# Point mutations in a minibinder against UPF0102 protein D3Z38_08775

The target is UPF0102 protein D3Z38_08775, from Eubacteriales.

Target sequence: MTNQQLGTLGENTAAEYLTRKGYRILCRNFRCREGEIDIVALKDDTLHFIEVKTRQGVLFGHPLESVTKKKAAHMRAAASRFLAQWPKGWKRPAQIRMDAIAIEIDHVPNI

Starting binder sequence: MRLEAEVRPDGEDYYLVDIYFPDGYKLTYTAEYPKDVRRTRYRLTIRASDGGVLRIVIDLERLPDGRVRVRVDAEERPPQ

A model of the two together, with the target as the first chain:
Amino acid sequence: MTNQQLGTLGENTAAEYLTRKGYRILCRNFRCREGEIDIVALKDDTLHFIEVKTRQGVLFGHPLESVTKKKAAHMRAAASRFLAQWPKGWKRPAQIRMDAIAIEIDHVPNI
Amino acid sequence: MRLEAEVRPDGEDYYLVDIYFPDGYKLTYTAEYPKDVRRTRYRLTIRASDGGVLRIVIDLERLPDGRVRVRVDAEERPPQ
Repeated sequence: MTNQQLGTLGENTAAEYLTRKGYRILCRNFRCREGEIDIVALKDDTLHFIEVKTRQGVLFGHPLESVTKKKAAHMRAAASRFLAQWPKGWKRPAQIRMDAIAIEIDHVPNI
Repeated sequence: MRLEAEVRPDGEDYYLVDIYFPDGYKLTYTAEYPKDVRRTRYRLTIRASDGGVLRIVIDLERLPDGRVRVRVDAEERPPQ
């Protein structure tokens, strides 16, 4: 499975998980010049900007802390852009959260 | 907990596994399962930042007649 295929699988799985938990998915793969957000979802009065991290295998898990900090800044910028486009007359969310969903896929062949 | 699941071919070495949760939710996973492999297992762990965890174990087995059988078990920890 390619990294692109793995990323798509993870994002679809995260979206399905969120829908099951009562979230309303407002946008997927929101992109702007400042950054990107994997999933934007609403639950109750809270607007969630969600990063999806997907990896395969347990032997070679790499820390992505430095990449995470840079991505977090880009994600906050994209969230601000998304909120700037919030429709007039619509109730604004009472709370904004930046969240993450991690999806780990382990494969054990020939068991 | 054992979940109801179905498996269907998706090309030469791939299968789509449809997983049905009691609340009506459906999850579909694409599993690589080559013809020369008799049994394989995938373990999916979904961790949300609110503390929720969903772990799914998918077992695939090729039967003597060539059909593929699937078993899916799940465990879930609610948000904290």

Structures and changes in binding alike are computed by a model, not measured in the lab.

## 1. A48S + V57I

A48S + V57I is predicted to be tolerated, with no clear gain or loss. On binder strand 4, A48 rests against target Y17, while the more polar serine only grazes target Y17, A100 and I101. Binder position 57, on strand 5, makes no lasting contact as either valine or isoleucine. The starting design remains the current lead.

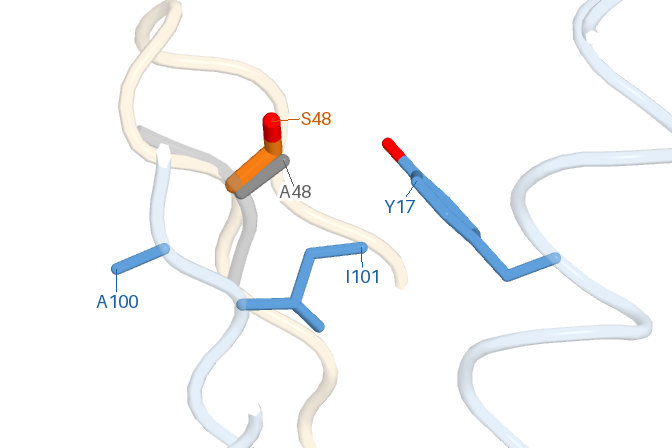
A48S beside target Y17, A100 and I101, with the old side chain in gray, the new one in orange and target residues in blue. The close-ups each come from a single predicted structure, whose polar contacts are dashed; the text counts only contacts that most of the models share.

## 2. D23W + L27K

D23W + L27K gives a large predicted loss. In the current lead, binder loop residue D23 forms a salt bridge with target R20, and L27 on strand 3 lightly brushes target T13 and E16. The mutations remove a negative charge and add a positive one near this target helix. The model cannot place the mutant reliably, so its contacts are unknown and either mutation could be responsible. Neither is kept.

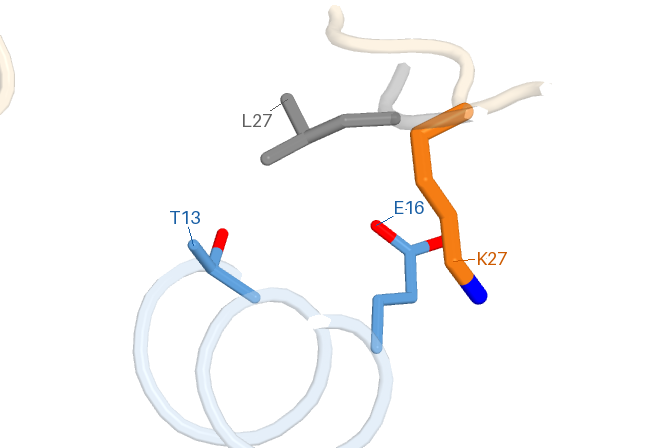
L27K near target T13 and E16, with the mutant laid onto the earlier design's pose.

## 3. Y25L + A48G

The Y25L + A48G mutant is expected to be a much weaker binder and is dropped. On binder strand 3, leucine keeps the tyrosine's contact with target R20 and also reaches T19. Glycine at binder position 48 nearly loses touch with target Y17, but so does the tolerated serine. A backbone hydrogen bond between binder R39 and target N110 also disappears. Flexible glycine may loosen strand 4, or position 25 may need a ring.

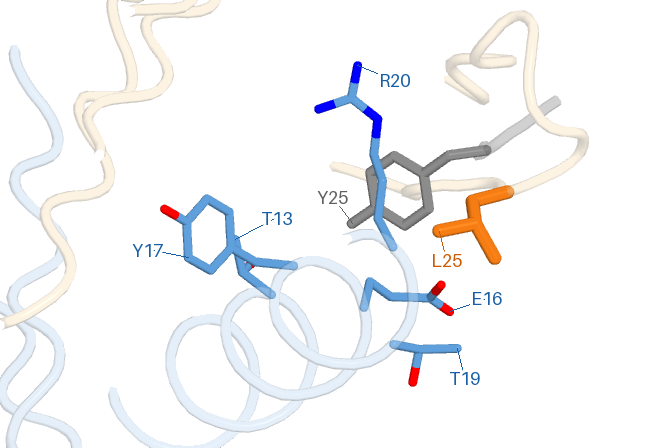
Y25L among target T13, E16, Y17, T19 and R20.

## 4. I46Y + A48L

I46Y + A48L leaves predicted binding about the same. Both mutations enlarge side chains on binder strand 4. Y46 keeps the isoleucine's contacts with target T13, Y17 and I103 and adds a hydrogen bond to T13, while L48 extends from target Y17 to L18 and Y23. This surface appears to have spare room, although packing on target R20 and A100 thins elsewhere. The current lead is unchanged.

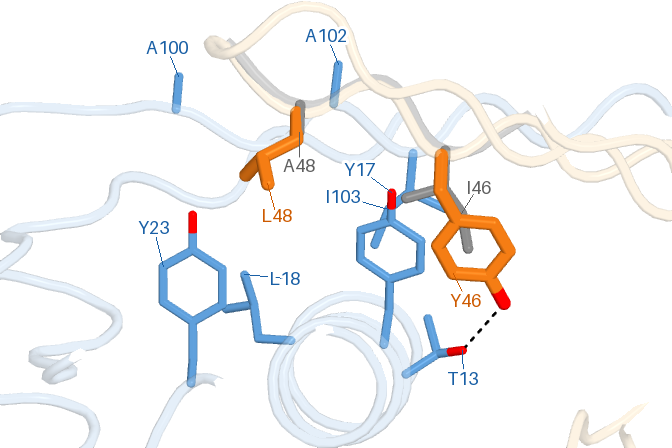
I46Y + A48L with target T13, Y17, L18, Y23, A100, A102 and I103.

## 5. E4D

E4D is neutral by the score and is not carried forward. It shortens an acidic side chain in a binder loop while preserving its charge. Neither residue holds a contact with the target, which fits the lack of effect.

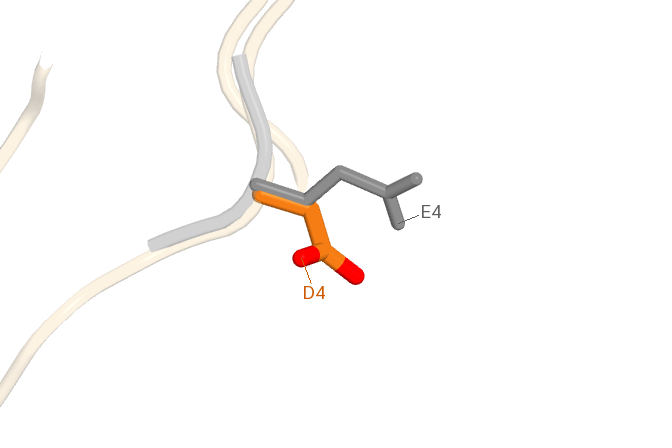
E4D, with no target residue close enough to be drawn.

## 6. T40I + Y42S

By the model, T40I + Y42S is about as likely to bind as the current lead, which stays. These binder strand 4 positions trade roles around target H107. Position 40 gives up its hydrogen bond and packs against target H107 and P109, while position 42 gives up ring packing and hydrogen-bonds to H107. The exchanges may offset each other, since the histidine still has both polar and nonpolar partners.

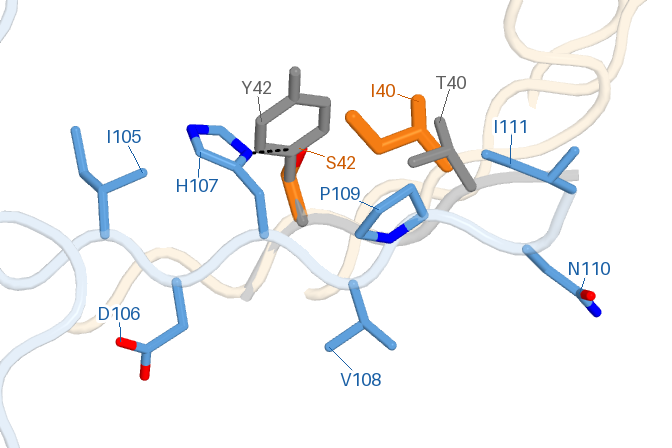
T40I + Y42S along target residues I105 to I111.

## 7. R43H + S49I

R43H + S49I is predicted to be severely damaging and is discarded. Binder position 43, on strand 4, retains its backbone pairing with target D106. In the loop after that strand, S49 hydrogen-bonds to target D99 and the A100 backbone, whereas isoleucine only packs against target I50, D99 and I101. A side chain that branches so close to the backbone may fit this loop poorly, but a cost from R43H cannot be excluded.

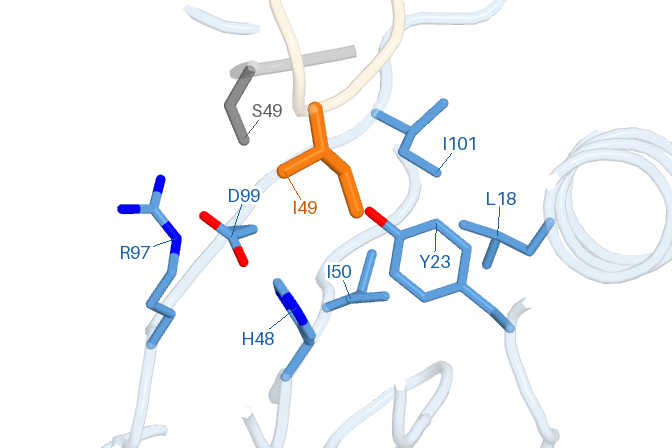
S49I with target L18, Y23, H48, I50, R97, D99 and I101.

## 8. Y25F

Y25F brings no appreciable predicted change. On binder strand 3, phenylalanine lies against target R20 as tyrosine does, and it also touches T19. The mutation removes only a hydroxyl, so that group appears dispensable here. The current lead keeps Y25.

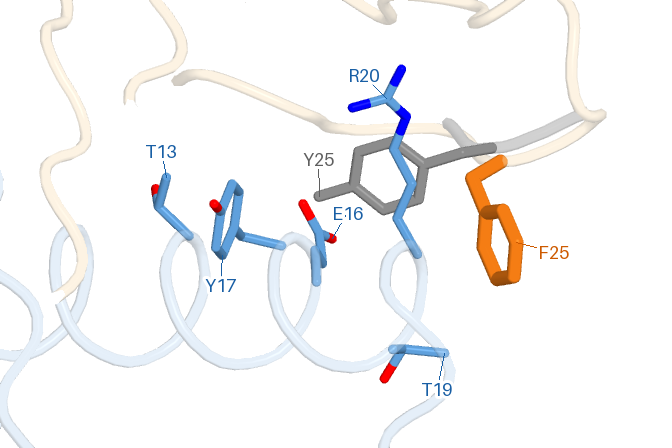
Y25F beside target T13, E16, Y17, T19 and R20.

## 9. F21S

F21S is inferior by the score and is not kept. The ring of F21, on binder strand 2, packs against target R20, which serine scarcely reaches. Aromatic rings make good surfaces for arginine's long chain and flat, charged tip, so losing this one probably explains the result. New contacts from binder L27 to target T13 and from binder Y29 to target M1 do not make up for it.

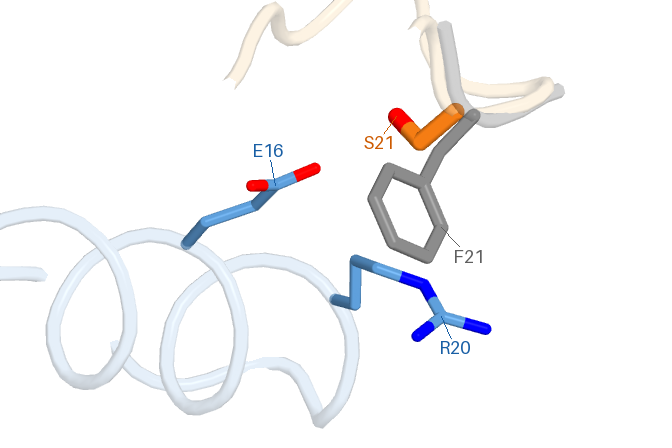
F21S near target E16 and R20, with the old binder laid onto the new pose.

## 10. R39K + R43F

R39K + R43F yields a predicted gain and becomes the current lead. Both positions lie on binder strand 4, which pairs with the target's C-terminal strand. K39 keeps the backbone bond to target N110 and adds backbone bonding and packing with I111. F43 keeps the backbone bond to target D106 and now packs against it too. Nearby, binder V37 meets target N110, and binder T40 bonds to the backbone of target V108. Closer pairing at this end may explain the gain, though neither mutation is tested alone.

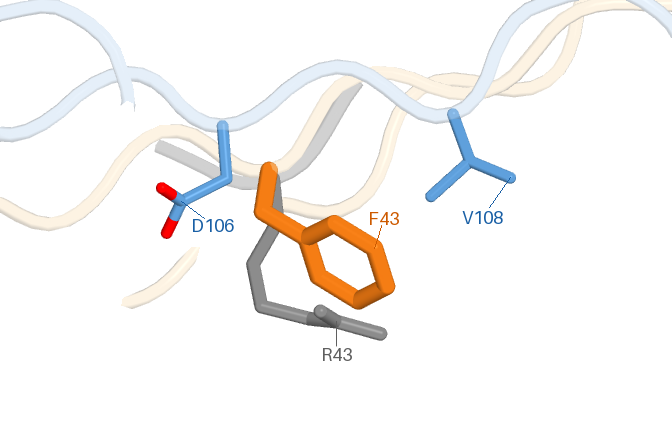
R43F next to target D106 and V108.

## 11. Y25H + F43R

Y25H + F43R is predicted to be advantageous. Histidine at binder position 25 covers target T19 and R20, as tyrosine does in the current lead. The restored binder R43 keeps the backbone bond to target D106 without the phenylalanine's packing, and binder K39 loses its contacts with target I111. The contacts do not explain the improvement. This mutant becomes the current lead, differing from the start by Y25H + R39K.

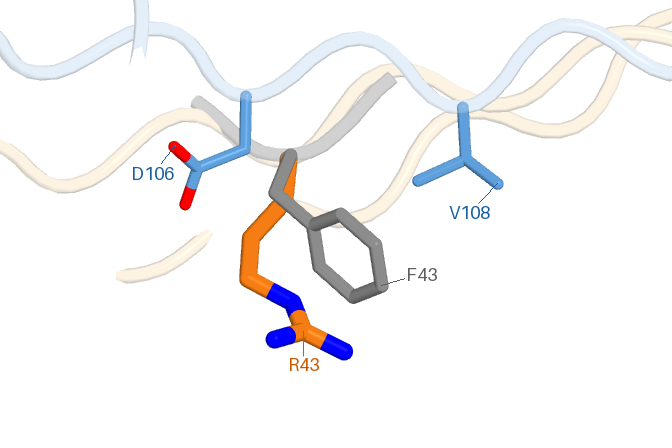
F43R next to target D106 and V108.

## 12. H25Y + A48S

H25Y + A48S is far less likely to bind, by the model, and is set aside. Binder position 25 touches target T19 and R20 with either ring, while serine at 48 again loosens the contact with target Y17. A48S is tolerated in mutant 1, which casts suspicion on losing H25. However, that mutant also carries Y25, and the contacts do not account for so large a drop.

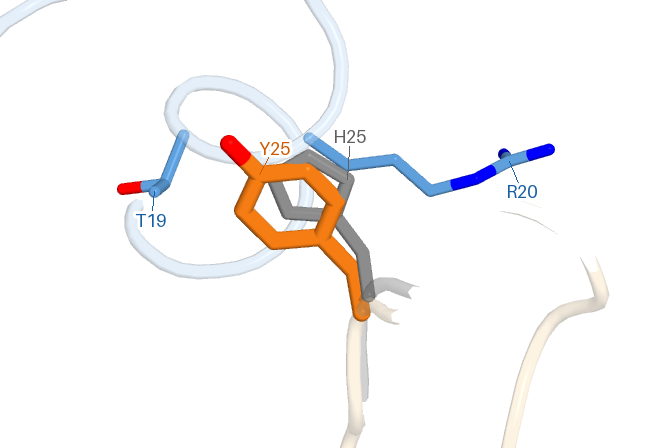
H25Y against target T19 and R20.

## 13. K39R + E76L

A large predicted loss follows from K39R + E76L. In the current lead, binder K39 pairs with target N110, and E76 on binder strand 6 forms salt bridges with target R20 and K21. The mutant has no dependable modelled placement. Arginine at 39 is compatible with the starting interface, so removing the acid beside a basic patch is the likelier cause, though it is not isolated. Both mutations are dropped.

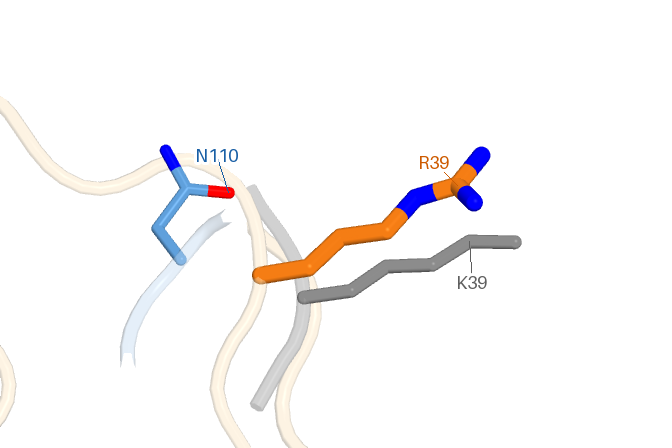
K39R beside target N110.

## 14. D23S + V37S

D23S + V37S is far inferior by the score, so the current lead stands. Serine at binder position 23 loses the salt bridge to target R20 and finds no other steady contact. Binder loop position 37 only skims target N110 before and after. The missing charge at 23 is the more plausible cause, although a salt bridge between binder R47 and target E104 also disappears.

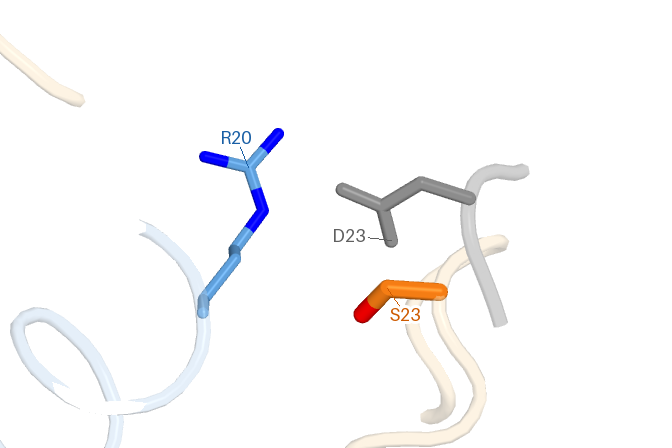
D23S beside target R20.

## 15. Y42H

The Y42H mutant is expected to be a stronger binder and becomes the current lead. On binder strand 4, tyrosine only packs against target H107, whereas histidine both packs and hydrogen-bonds there. The serine in mutant 6 supplies the bond alone, which suggests that the combination is what helps. Binder Y14 and T30 also gain contacts with target M1, and these may contribute.

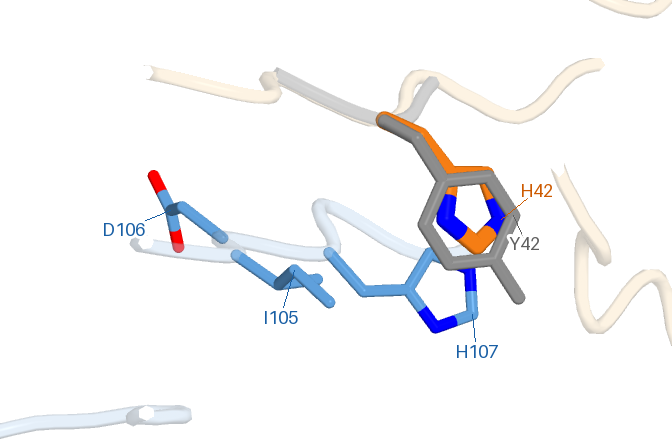
Y42H with target I105, D106 and H107.

## 16. H25Q + T30F

H25Q + T30F is predicted to be damaging and is not adopted. Glutamine at binder position 25 still reaches target R20 but lacks the histidine's contact with T19. Further along binder strand 3, F30 touches target M1 as threonine does, while binder Y14 stops packing there. Either the missing ring at 25 or crowding by the new ring at 30 could be at fault.

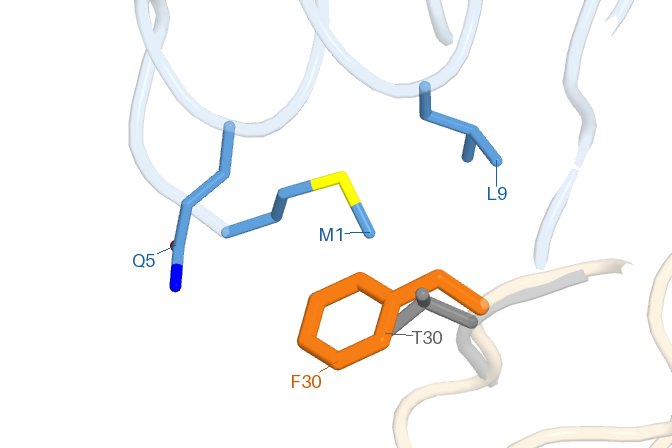
T30F near target M1, Q5 and L9.

## 17. D23N + H25Y

With D23N + H25Y, the design is expected to be a much weaker binder. Asparagine nearly matches the shape of binder D23 but lacks its charge, and the salt bridge to target R20 vanishes. Binder Y25 keeps the contacts with target T19 and R20. The result fits a need for an acid at 23, but H25Y also appears in the large loss of mutant 12, so the two cannot be separated. Neither is kept.

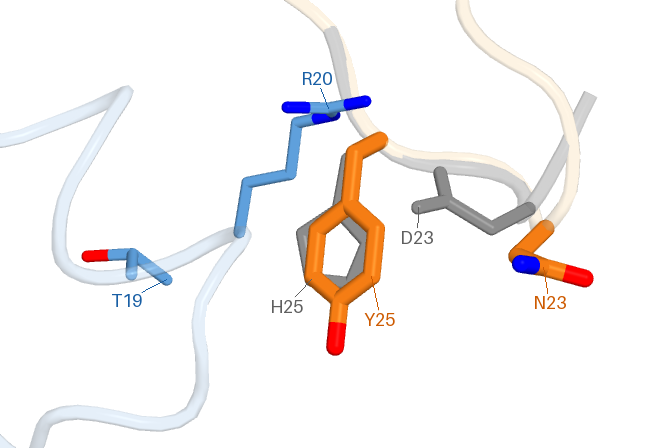
D23N + H25Y beside target T19 and R20.

## 18. Y14W + S49M

Y14W + S49M is predicted to be tolerated, without displacing the current lead. On binder strand 2, W14 still packs against target M1 but loses the hydrogen bond to its backbone. Binder M49 trades the serine's hydrogen bonds for packing against target L18, Y23, I50 and D99. Those bonds therefore seem replaceable, and flexible methionine may settle where the isoleucine of mutant 7 fits less well.

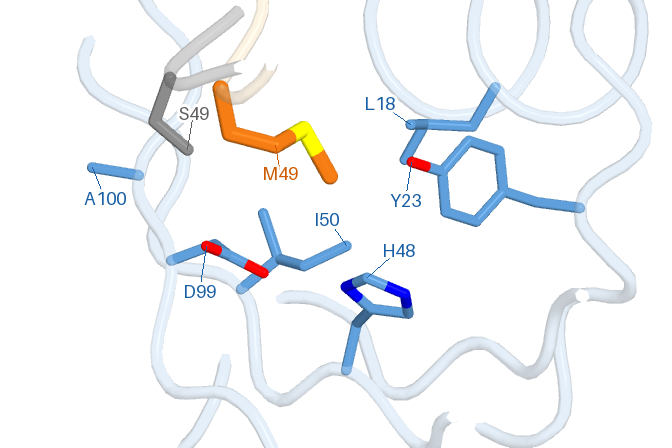
S49M with target L18, Y23, H48, I50, D99 and A100.

## Final design

The best design is mutant 15, which carries Y25H + R39K + Y42H. It shows a large predicted gain over the start, and its interface is modelled with confidence.

Final binder sequence: MRLEAEVRPDGEDYYLVDIYFPDGHKLTYTAEYPKDVRKTRHRLTIRASDGGVLRIVIDLERLPDGRVRVRVDAEERPPQ

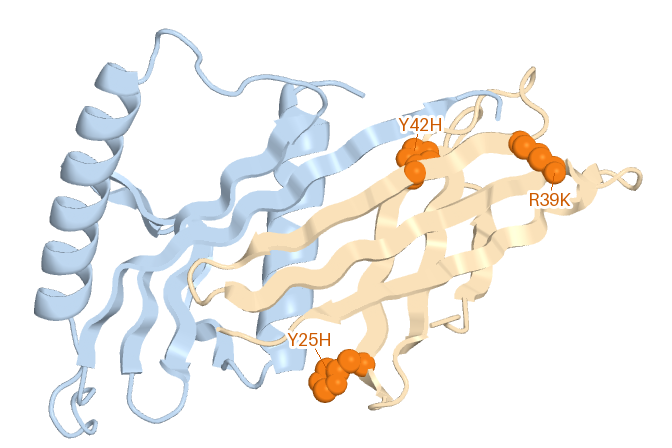
The whole final complex, with the target in pale blue, the binder in pale orange and the side chains that differ from the start as orange spheres.

## What the target wants from a binder

The predictions favor a binder that pairs edge to edge with the target's C-terminal strand. Binder positions 39, 41, 43, 45, 47 and 49 supply backbone hydrogen bonds along target A100 to I111. Histidine is preferred at binder position 42, where it both packs and bonds with target H107. Lysine at 39 accompanies the gains but is never tested alone. Binder I46, A48 and L54 provide nonpolar cover for target Y17, and larger residues at 46 and 48 together bring no benefit.

On the target's helix, the predictions favor surrounding R20 with rings and acids: binder F21, H25, D23 and E76. Only the case for F21 rests on a single mutation, while the others are inferred from pairs.

The predictions argue against shrinking binder F21 or removing the charge at 23 or 76. Glycine at 48 and isoleucine at 49 are also best avoided, though each appears only alongside another mutation. Extra contacts alone do not ensure a predicted gain, so the priority is to preserve the strand pairing and the partners of target R20 and H107.